# Substitutions in a nanobody against an Actinoplanes PEGA domain

The binder covered a patch of strands and loops on a PEGA domain-containing protein from Actinoplanes, where a proline-rich stretch runs among polar and charged side chains. All structures and effects described here were computed, not measured.

Target: MTVIATLLVEGPPRSLAVLARAFTITVDGQVKGKVRAGRRLALALPPGAHSVQARDGVQAGPPLPVRLGPGLTTRIRVNRDGAGRPHLTETGPG

Starting nanobody: EVQLVESGGGLVQAGGSLRLSCVASGITLGGRFLAWYRQPPGNERDWVATIFRSGTYYADSVKGRFTVSRDNAKNTLYLQMNSLEPEDTATYYCWDYEDNIWGQGTLVTVSS

Folding the sequences together gives this model.
């Protein structure tokens, strides 16, 4: 029996400076969807280790390893670093 | 004690090639999330390439010119750098995500 895990990818808070751009989310080399500022993308994935990457229309950021637990939700956020490159971080309990 | 030690840096003319090595001790590199970063003079560290399991990932500025690889028998991470440009001048660091260990860096200077 295969149990699934959930990866929740949150876009950055809305800002006038970045409203037009979407981030393409790739998991283990496969495009899984897009997320815009103020929005979120929920992905059902097998439990275990995955490599997540965000790209805008210009450049890709460094991948982020995530370890997904069966039946659990892991939250990450996409934003931009100081060079404007897409950047993923794991968010902690709120 | 866990250590990462980079080597292979030096002075090279534009268009040339270098291979950097990162030898690990105290840990086994296989399967780990490993990366190369570089710090150009007067600038912050910038991501270059990542290897995780069978996947490799590259910053767009180096894609097609640089190749990251790993030799598990030698416990060594490599960065093959081809078609070097003066903008590639930097101190190059290897990084192990899991233990958050950085090497001491190896300097690459690309002359025009």
């Amino acid at each position: 029996m295969t149990v699934i895990a959930t990866l929740l990818v949150e876009g950055p808070p809305r800002s006038l400076a970045v409203l037009a751009r979407a981030f393409t989310i790739t998991v283990d080399g496969q495009v899984k969807g897009k997320v815009r500022a103020g929005r979120r993308l929920a992905l059902a994935l097998p439990p275990g280790a995955h490599s997540v990457q965000a790209r805008d229309g210009v450049q890709a950021g460094p991948p982020l390893p995530v370890r997904l637990g069966p039946g659990l939700t892991t939250r990450i956020r996409v934003n931009r670093d100081g060079a404007g490159r897409p950047h993923l971080t794991e968010t902690g309990p709120g | 004690e866990v250590q990462l030690v980079e080597s292979g840096g030096g002075l090279v003319q534009a268009g040339g090639s270098l291979r950097l090595s990162c030898v690990a001790s105290g840990i086994t590199l296989g399967g780990r999330f490993l990366a190369w970063y570089r710090q150009p003079p007067g600038n912050e560290r910038d991501w270059v390439a990542t290897i995780f399991r069978s996947g490799t990932y590259y910053a767009d500025s180096v894609k097609g010119r640089f190749t990251v690889s790993r030799d598990n028998a030698k416990n060594t991470l490599y960065l093959q750098m081809n078609s070097l440009e003066p903008e590639d001048t930097a101190t190059y660091y290897c990084w192990d995500y899991e233990d958050n260990i950085w090497g001491q860096g190896t300097l690459v200077t690309v002359s025009s």

Numbering is sequential along each chain, rather than by an antibody scheme. "The template" means the best design so far.

## Design 1

With arginine in place of Phe33 and valine in place of Tyr97, the nanobody was predicted to be a far poorer binder. Phe33 in CDR1 had rested on target Pro63, Leu64 and Pro65, and Tyr97 in CDR3 on Pro65. No reliable pose emerged, perhaps because both rings were gone, though neither substitution was isolated.

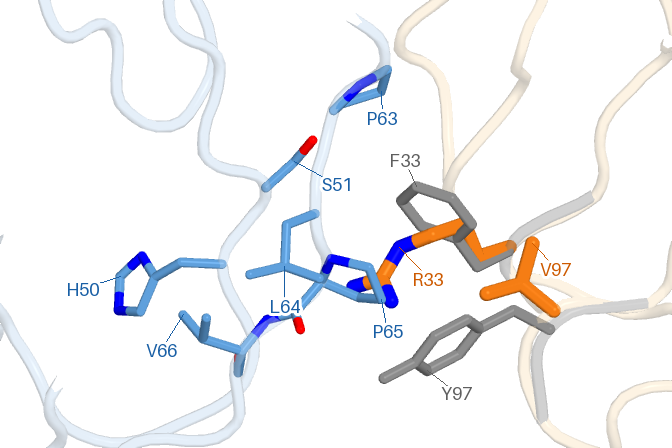
Arg33 and Val97, laid onto the earlier pose near target Pro63 to Pro65, with old side chains gray, new ones orange and target residues blue. Each close-up shows one of several predicted models, with close polar atoms joined by dashes; the discussion ignores those that don't recur across predictions.

## Design 2

Applied to the template, tyrosine in place of Phe33 strongly favored predicted binding. The ring still lay against target Pro63 and Pro65, and a hydrogen bond to the Pro63 backbone appeared. That bond plausibly outweighed the loss of the Leu64 contact and of binder Asp60's hydrogen bond to the target Ala60 backbone. This became the template.

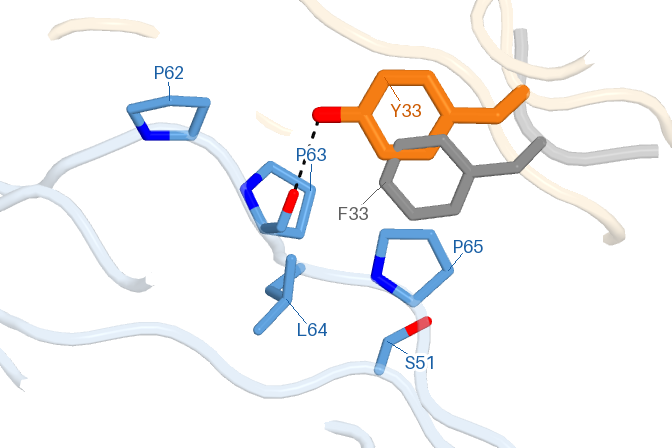
Tyrosine in place of Phe33, near target Pro63, Leu64 and Pro65.

## Design 3

Introducing methionine in place of Gly55 raised the predicted affinity. This CDR2 glycine had made no lasting contact, whereas methionine reached target Asp28, probably adding a little buried surface. Met55 was carried forward.

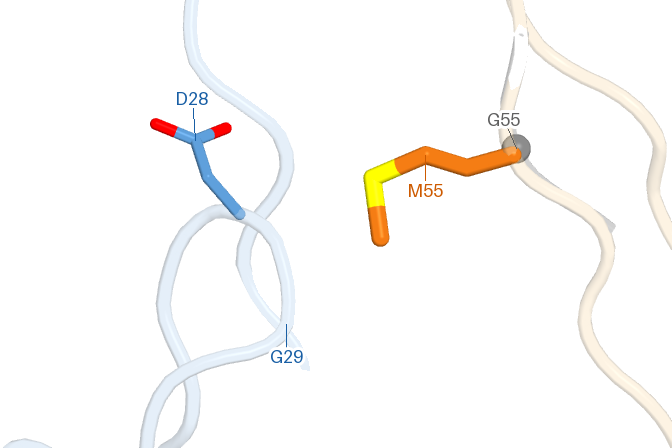
Methionine in place of Gly55, near target Asp28 and Gly29.

## Design 4

For glutamate in place of Tyr33, the model expected binding to fall sharply. It found no dependable pose. A carboxylate would be a poor stand-in for a ring against the target's prolines, and cannot ordinarily donate a hydrogen bond to a backbone carbonyl.

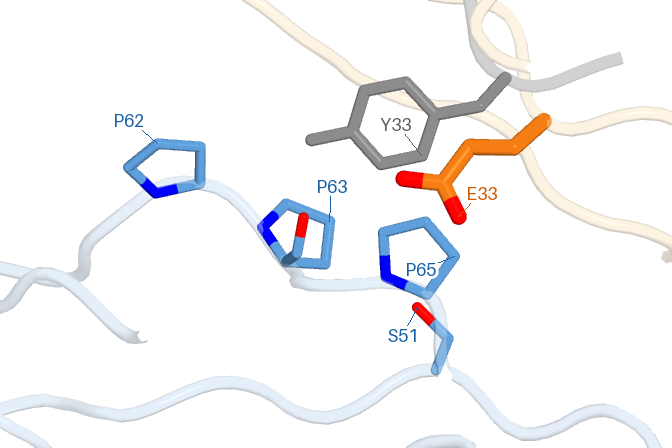
Glutamate in place of Tyr33, near target Pro63 and Pro65.

## Design 5

With arginine in place of Thr50, predicted binding deteriorated badly. The small CDR2 threonine had sat against target Pro63. A long, charged side chain probably could not fit there, and the complex became uncertain.

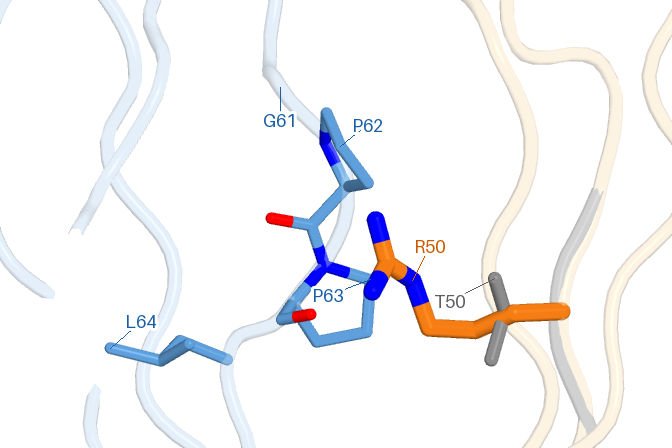
Arginine in place of Thr50, laid onto the earlier pose near target Pro62 and Pro63.

## Design 6

Methionine in place of both Tyr57 and Tyr97 likely made a much poorer binder. Tyr57 in CDR2 had hydrogen-bonded to target Ser51 and leaned on Gln53 and Pro63, while Tyr97 covered Pro65. The flexible replacements gave no convincing pose, and their effects could not be separated.

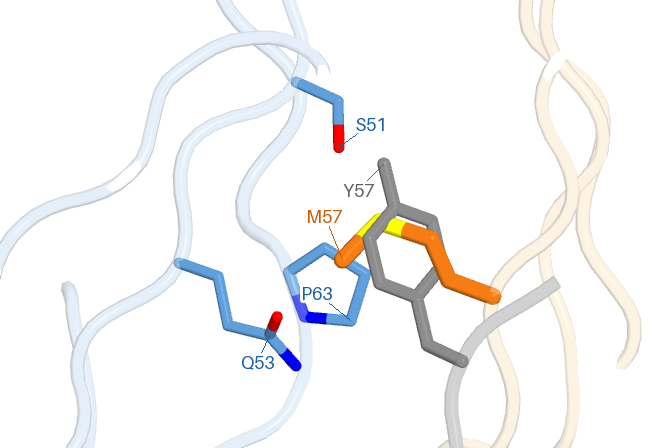
Methionine in place of Tyr57, near target Ser51, Gln53 and Pro63.

## Design 7

Aspartate in place of Tyr57 strongly disfavored modelled binding. No trustworthy arrangement was found. Short and charged, aspartate presumably could not cover target Gln53 and Pro63 as the ring had.

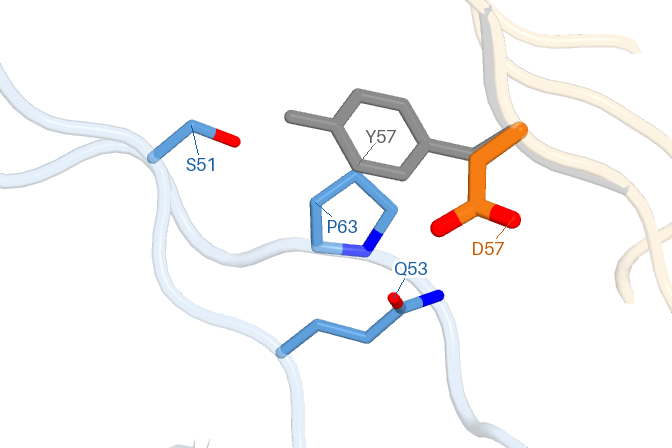
Aspartate in place of Tyr57, laid onto the earlier pose near target Ser51, Gln53 and Pro63.

## Design 8

Putting isoleucine in place of Tyr33 greatly lowered the predicted affinity. The binder's placement became unreliable. Isoleucine offers neither a flat face for the target's prolines nor a hydroxyl for the Pro63 backbone, so hydrophobicity alone seemed insufficient.

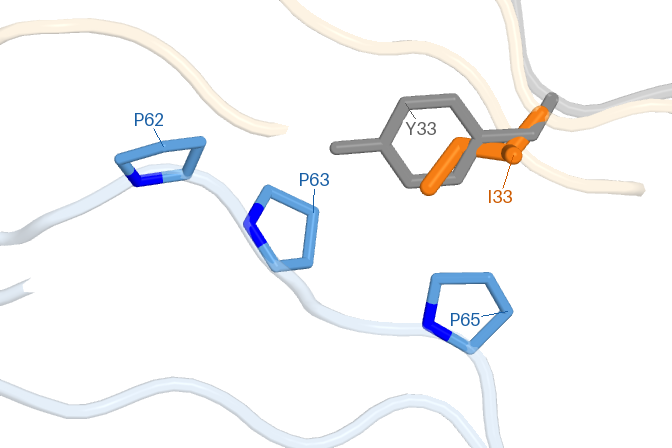
Isoleucine in place of Tyr33, near target Pro62, Pro63 and Pro65.

## Design 9

For leucine in place of Phe52 and phenylalanine in place of Tyr57, the model expected binding to rise. Leu52 in CDR2 only grazed target Ser51 and Pro65, where Phe52 had packed. Phe57 stayed on target Gln53 and Pro63 without the hydrogen bond to Ser51. Binder Glu44 gained contact with target Ala83, while binder Met55 left target Asp28. These contacts did not readily explain the gain, and neither substitution could take sole credit. Both entered the template.

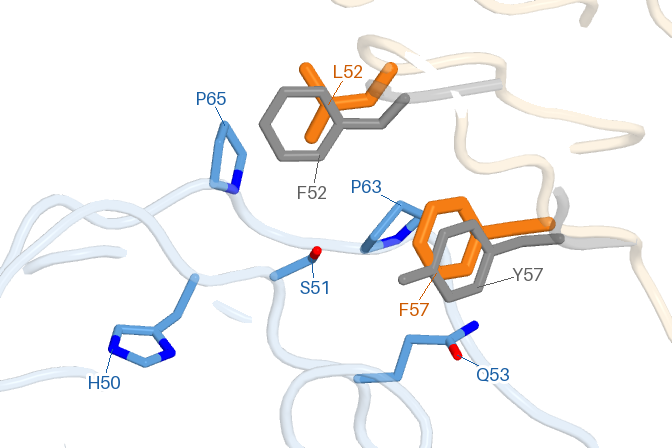
Leucine in place of Phe52 and phenylalanine in place of Tyr57, near target Ser51, Gln53, Pro63 and Pro65.

## Design 10

With alanine in place of Tyr33 and aspartate in place of Phe57, computed binding deteriorated severely. Both rings on target Pro63 were removed, and no credible pose remained. Aspartate at 57 had already been damaging alone, so this said little about alanine.

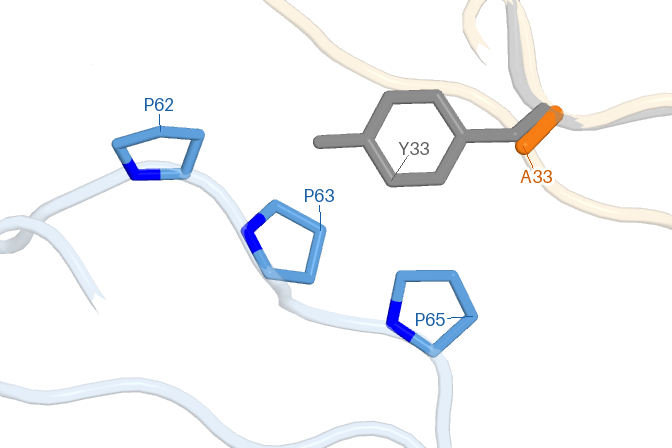
Alanine in place of Tyr33, laid onto the earlier pose near target Pro63 and Pro65.

## Design 11

Phenylalanine in place of Tyr97 likely gave a far poorer binder. The pose shifted: Phe97 touched target Val66 and Arg67 as well as Pro65, and binder Arg53 formed a salt bridge with target Asp28. Binder Tyr33, however, lost both its packing and its hydrogen bond at target Pro63, which may have been the main cost. The contacts did not reveal why removing a hydroxyl moved the binder.

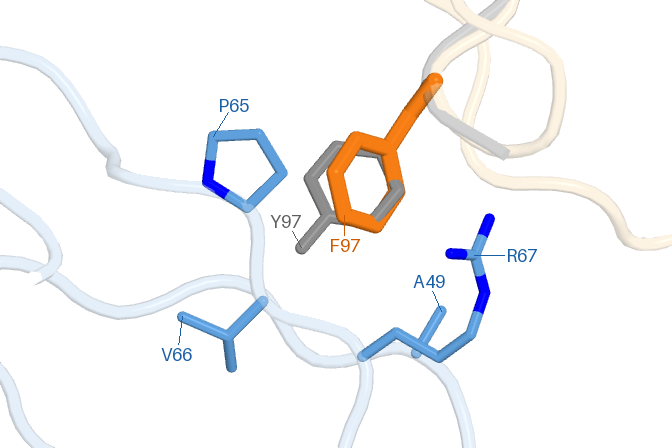
Phenylalanine in place of Tyr97 near target Pro65, Val66 and Arg67, with the old binder laid onto the new pose.

## Design 12

Arginine in place of Tyr97 was roughly neutral for predicted binding. It still lay against target Pro65, presumably through its long hydrocarbon stem or flat guanidinium group. An aromatic ring thus seemed dispensable here, but the template kept Tyr97.

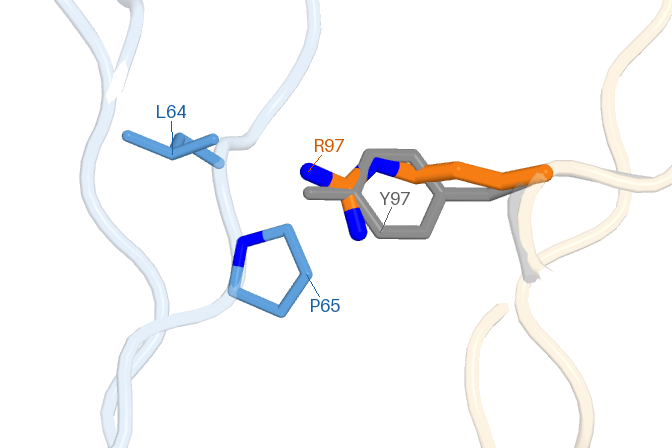
Arginine in place of Tyr97, near target Leu64 and Pro65.

## Design 13

Introducing glutamate in place of Phe57 sharply lowered the expected affinity. As with aspartate, no pose could be trusted, suggesting that the surface at target Gln53 and Pro63 suited a ring better than an acid.

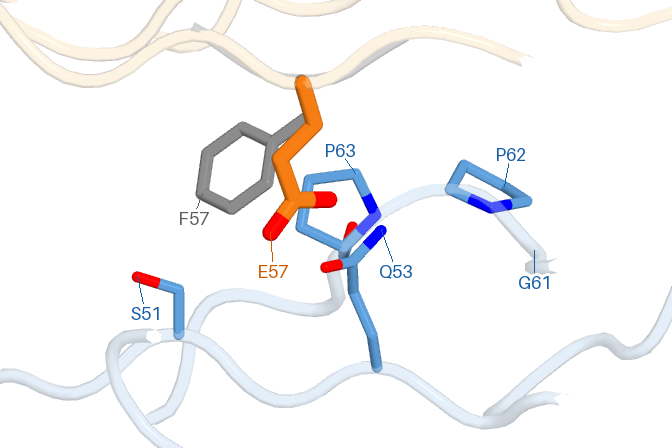
Glutamate in place of Phe57, laid onto the earlier pose near target Gln53 and Pro63.

## Design 14

For serine in place of Arg53 and leucine in place of Tyr97, the model expected binding to fall. Arg53 in CDR2 had only brushed target Ala49, and serine made no steady contact. Leu97 still met target Pro65. Either substitution could have caused the decline.

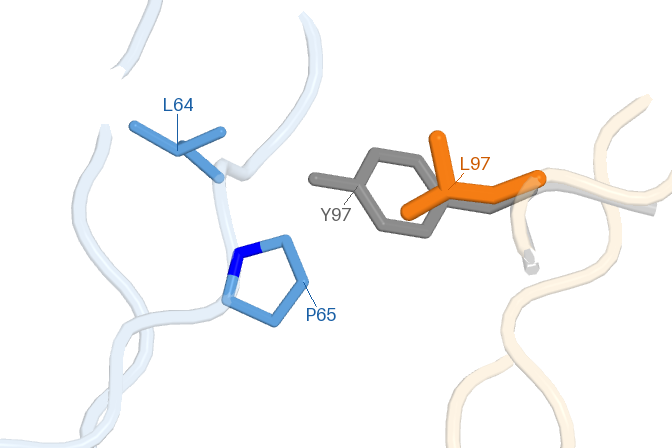
Leucine in place of Tyr97, near target Leu64 and Pro65.

## Design 15

With aspartate in place of Tyr97, modelled binding deteriorated greatly. The complex was no longer well defined. Unlike arginine, aspartate has little surface to lay against target Pro65 and would hold its charge close to that nonpolar ring.

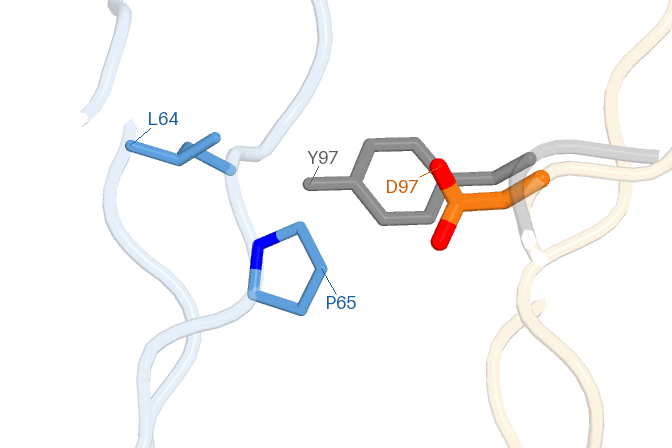
Aspartate in place of Tyr97, laid onto the earlier pose near target Leu64 and Pro65.

## Design 16

Methionine in place of Tyr33, with tryptophan in place of Tyr97, likely made a much poorer binder. No reliable pose was found. Methionine lacks the hydroxyl for target Pro63, and tryptophan may have crowded Pro65, but neither was tested alone.

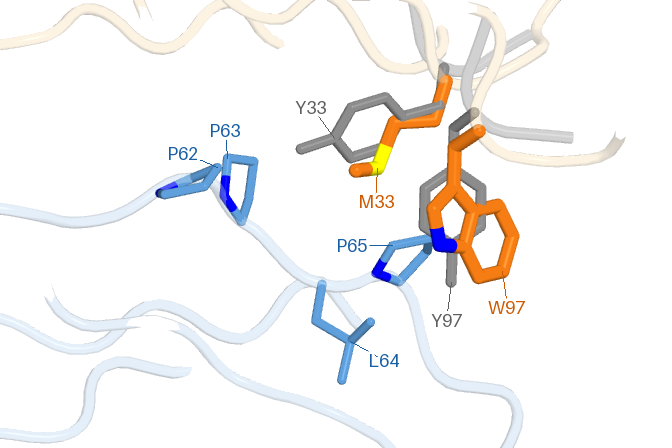
Methionine in place of Tyr33 and tryptophan in place of Tyr97, near target Pro63 and Pro65.

## Design 17

Applied to the template, tryptophan in place of Phe57 strongly disfavored predicted binding. The binder had no settled position. Its larger ring system may not have fitted against target Gln53 and Pro63, where tyrosine and phenylalanine both had.

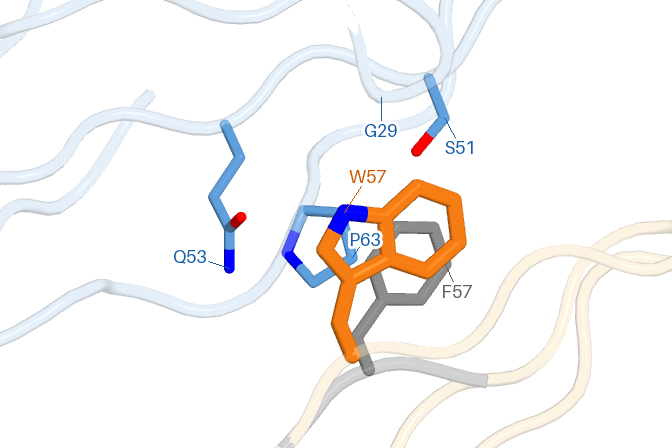
Tryptophan in place of Phe57, near target Ser51, Gln53 and Pro63.

## Design 18

Introducing alanine in place of Thr50 and arginine in place of Tyr97 greatly lowered the predicted affinity. No dependable pose emerged. Since Arg97 alone had been neutral, suspicion fell on Ala50, which may have left a gap against target Pro63, although a joint effect remained possible.

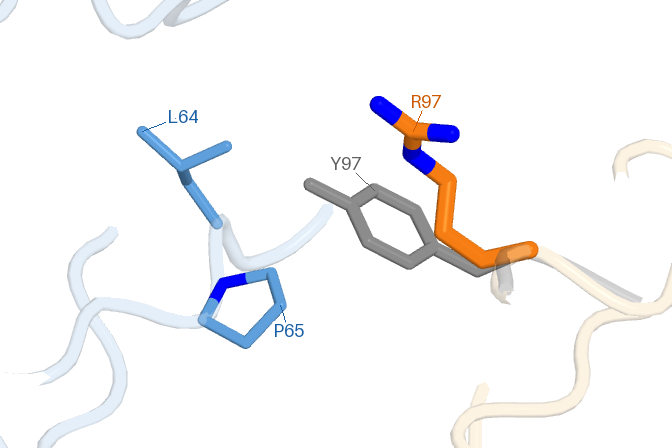
Arginine in place of Tyr97, laid onto the earlier pose near target Leu64 and Pro65.

## What this target wants

Design 9 was the best overall, carrying Tyr33, Leu52, Met55 and Phe57. It was predicted to bind far better than the starting nanobody, with a confidently modelled interface.

Final nanobody: EVQLVESGGGLVQAGGSLRLSCVASGITLGGRYLAWYRQPPGNERDWVATILRSMTFYADSVKGRFTVSRDNAKNTLYLQMNSLEPEDTATYYCWDYEDNIWGQGTLVTVSS

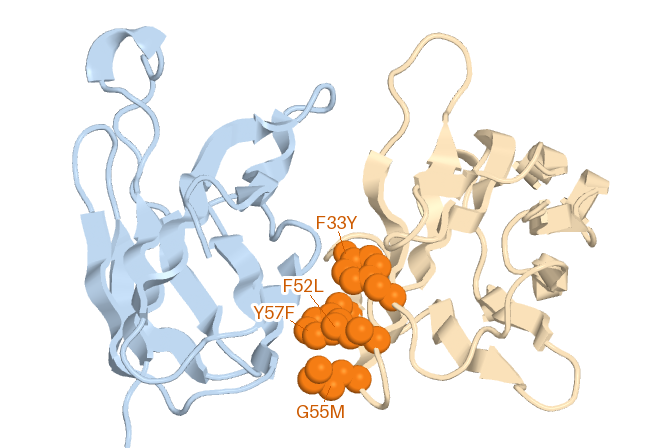
The final complex, with the target pale blue, the binder pale orange and side chains that differ from the start as orange spheres.

The predictions favored close packing around target Pro63 and Pro65. On the binder, that meant tyrosine at 33 for its ring and backbone hydrogen bond, a compact threonine at 50, and a single aromatic ring at 57, best as phenylalanine alongside Leu52. Position 97 accepted tyrosine or arginine, both long and polar-tipped. Methionine at 55 helped when introduced, though its contact did not persist.

The binder's framework also contributed, although it was never varied. Trp47 covered target Gly61 to Pro63 and Arg85, while binder Asp46 and Asp60 formed salt bridges with target Arg85 and Arg55, respectively.

The predictions argued against acids at binder positions 33, 57 and 97, isoleucine at 33, arginine and probably alanine at 50, tryptophan at 57, and phenylalanine at 97.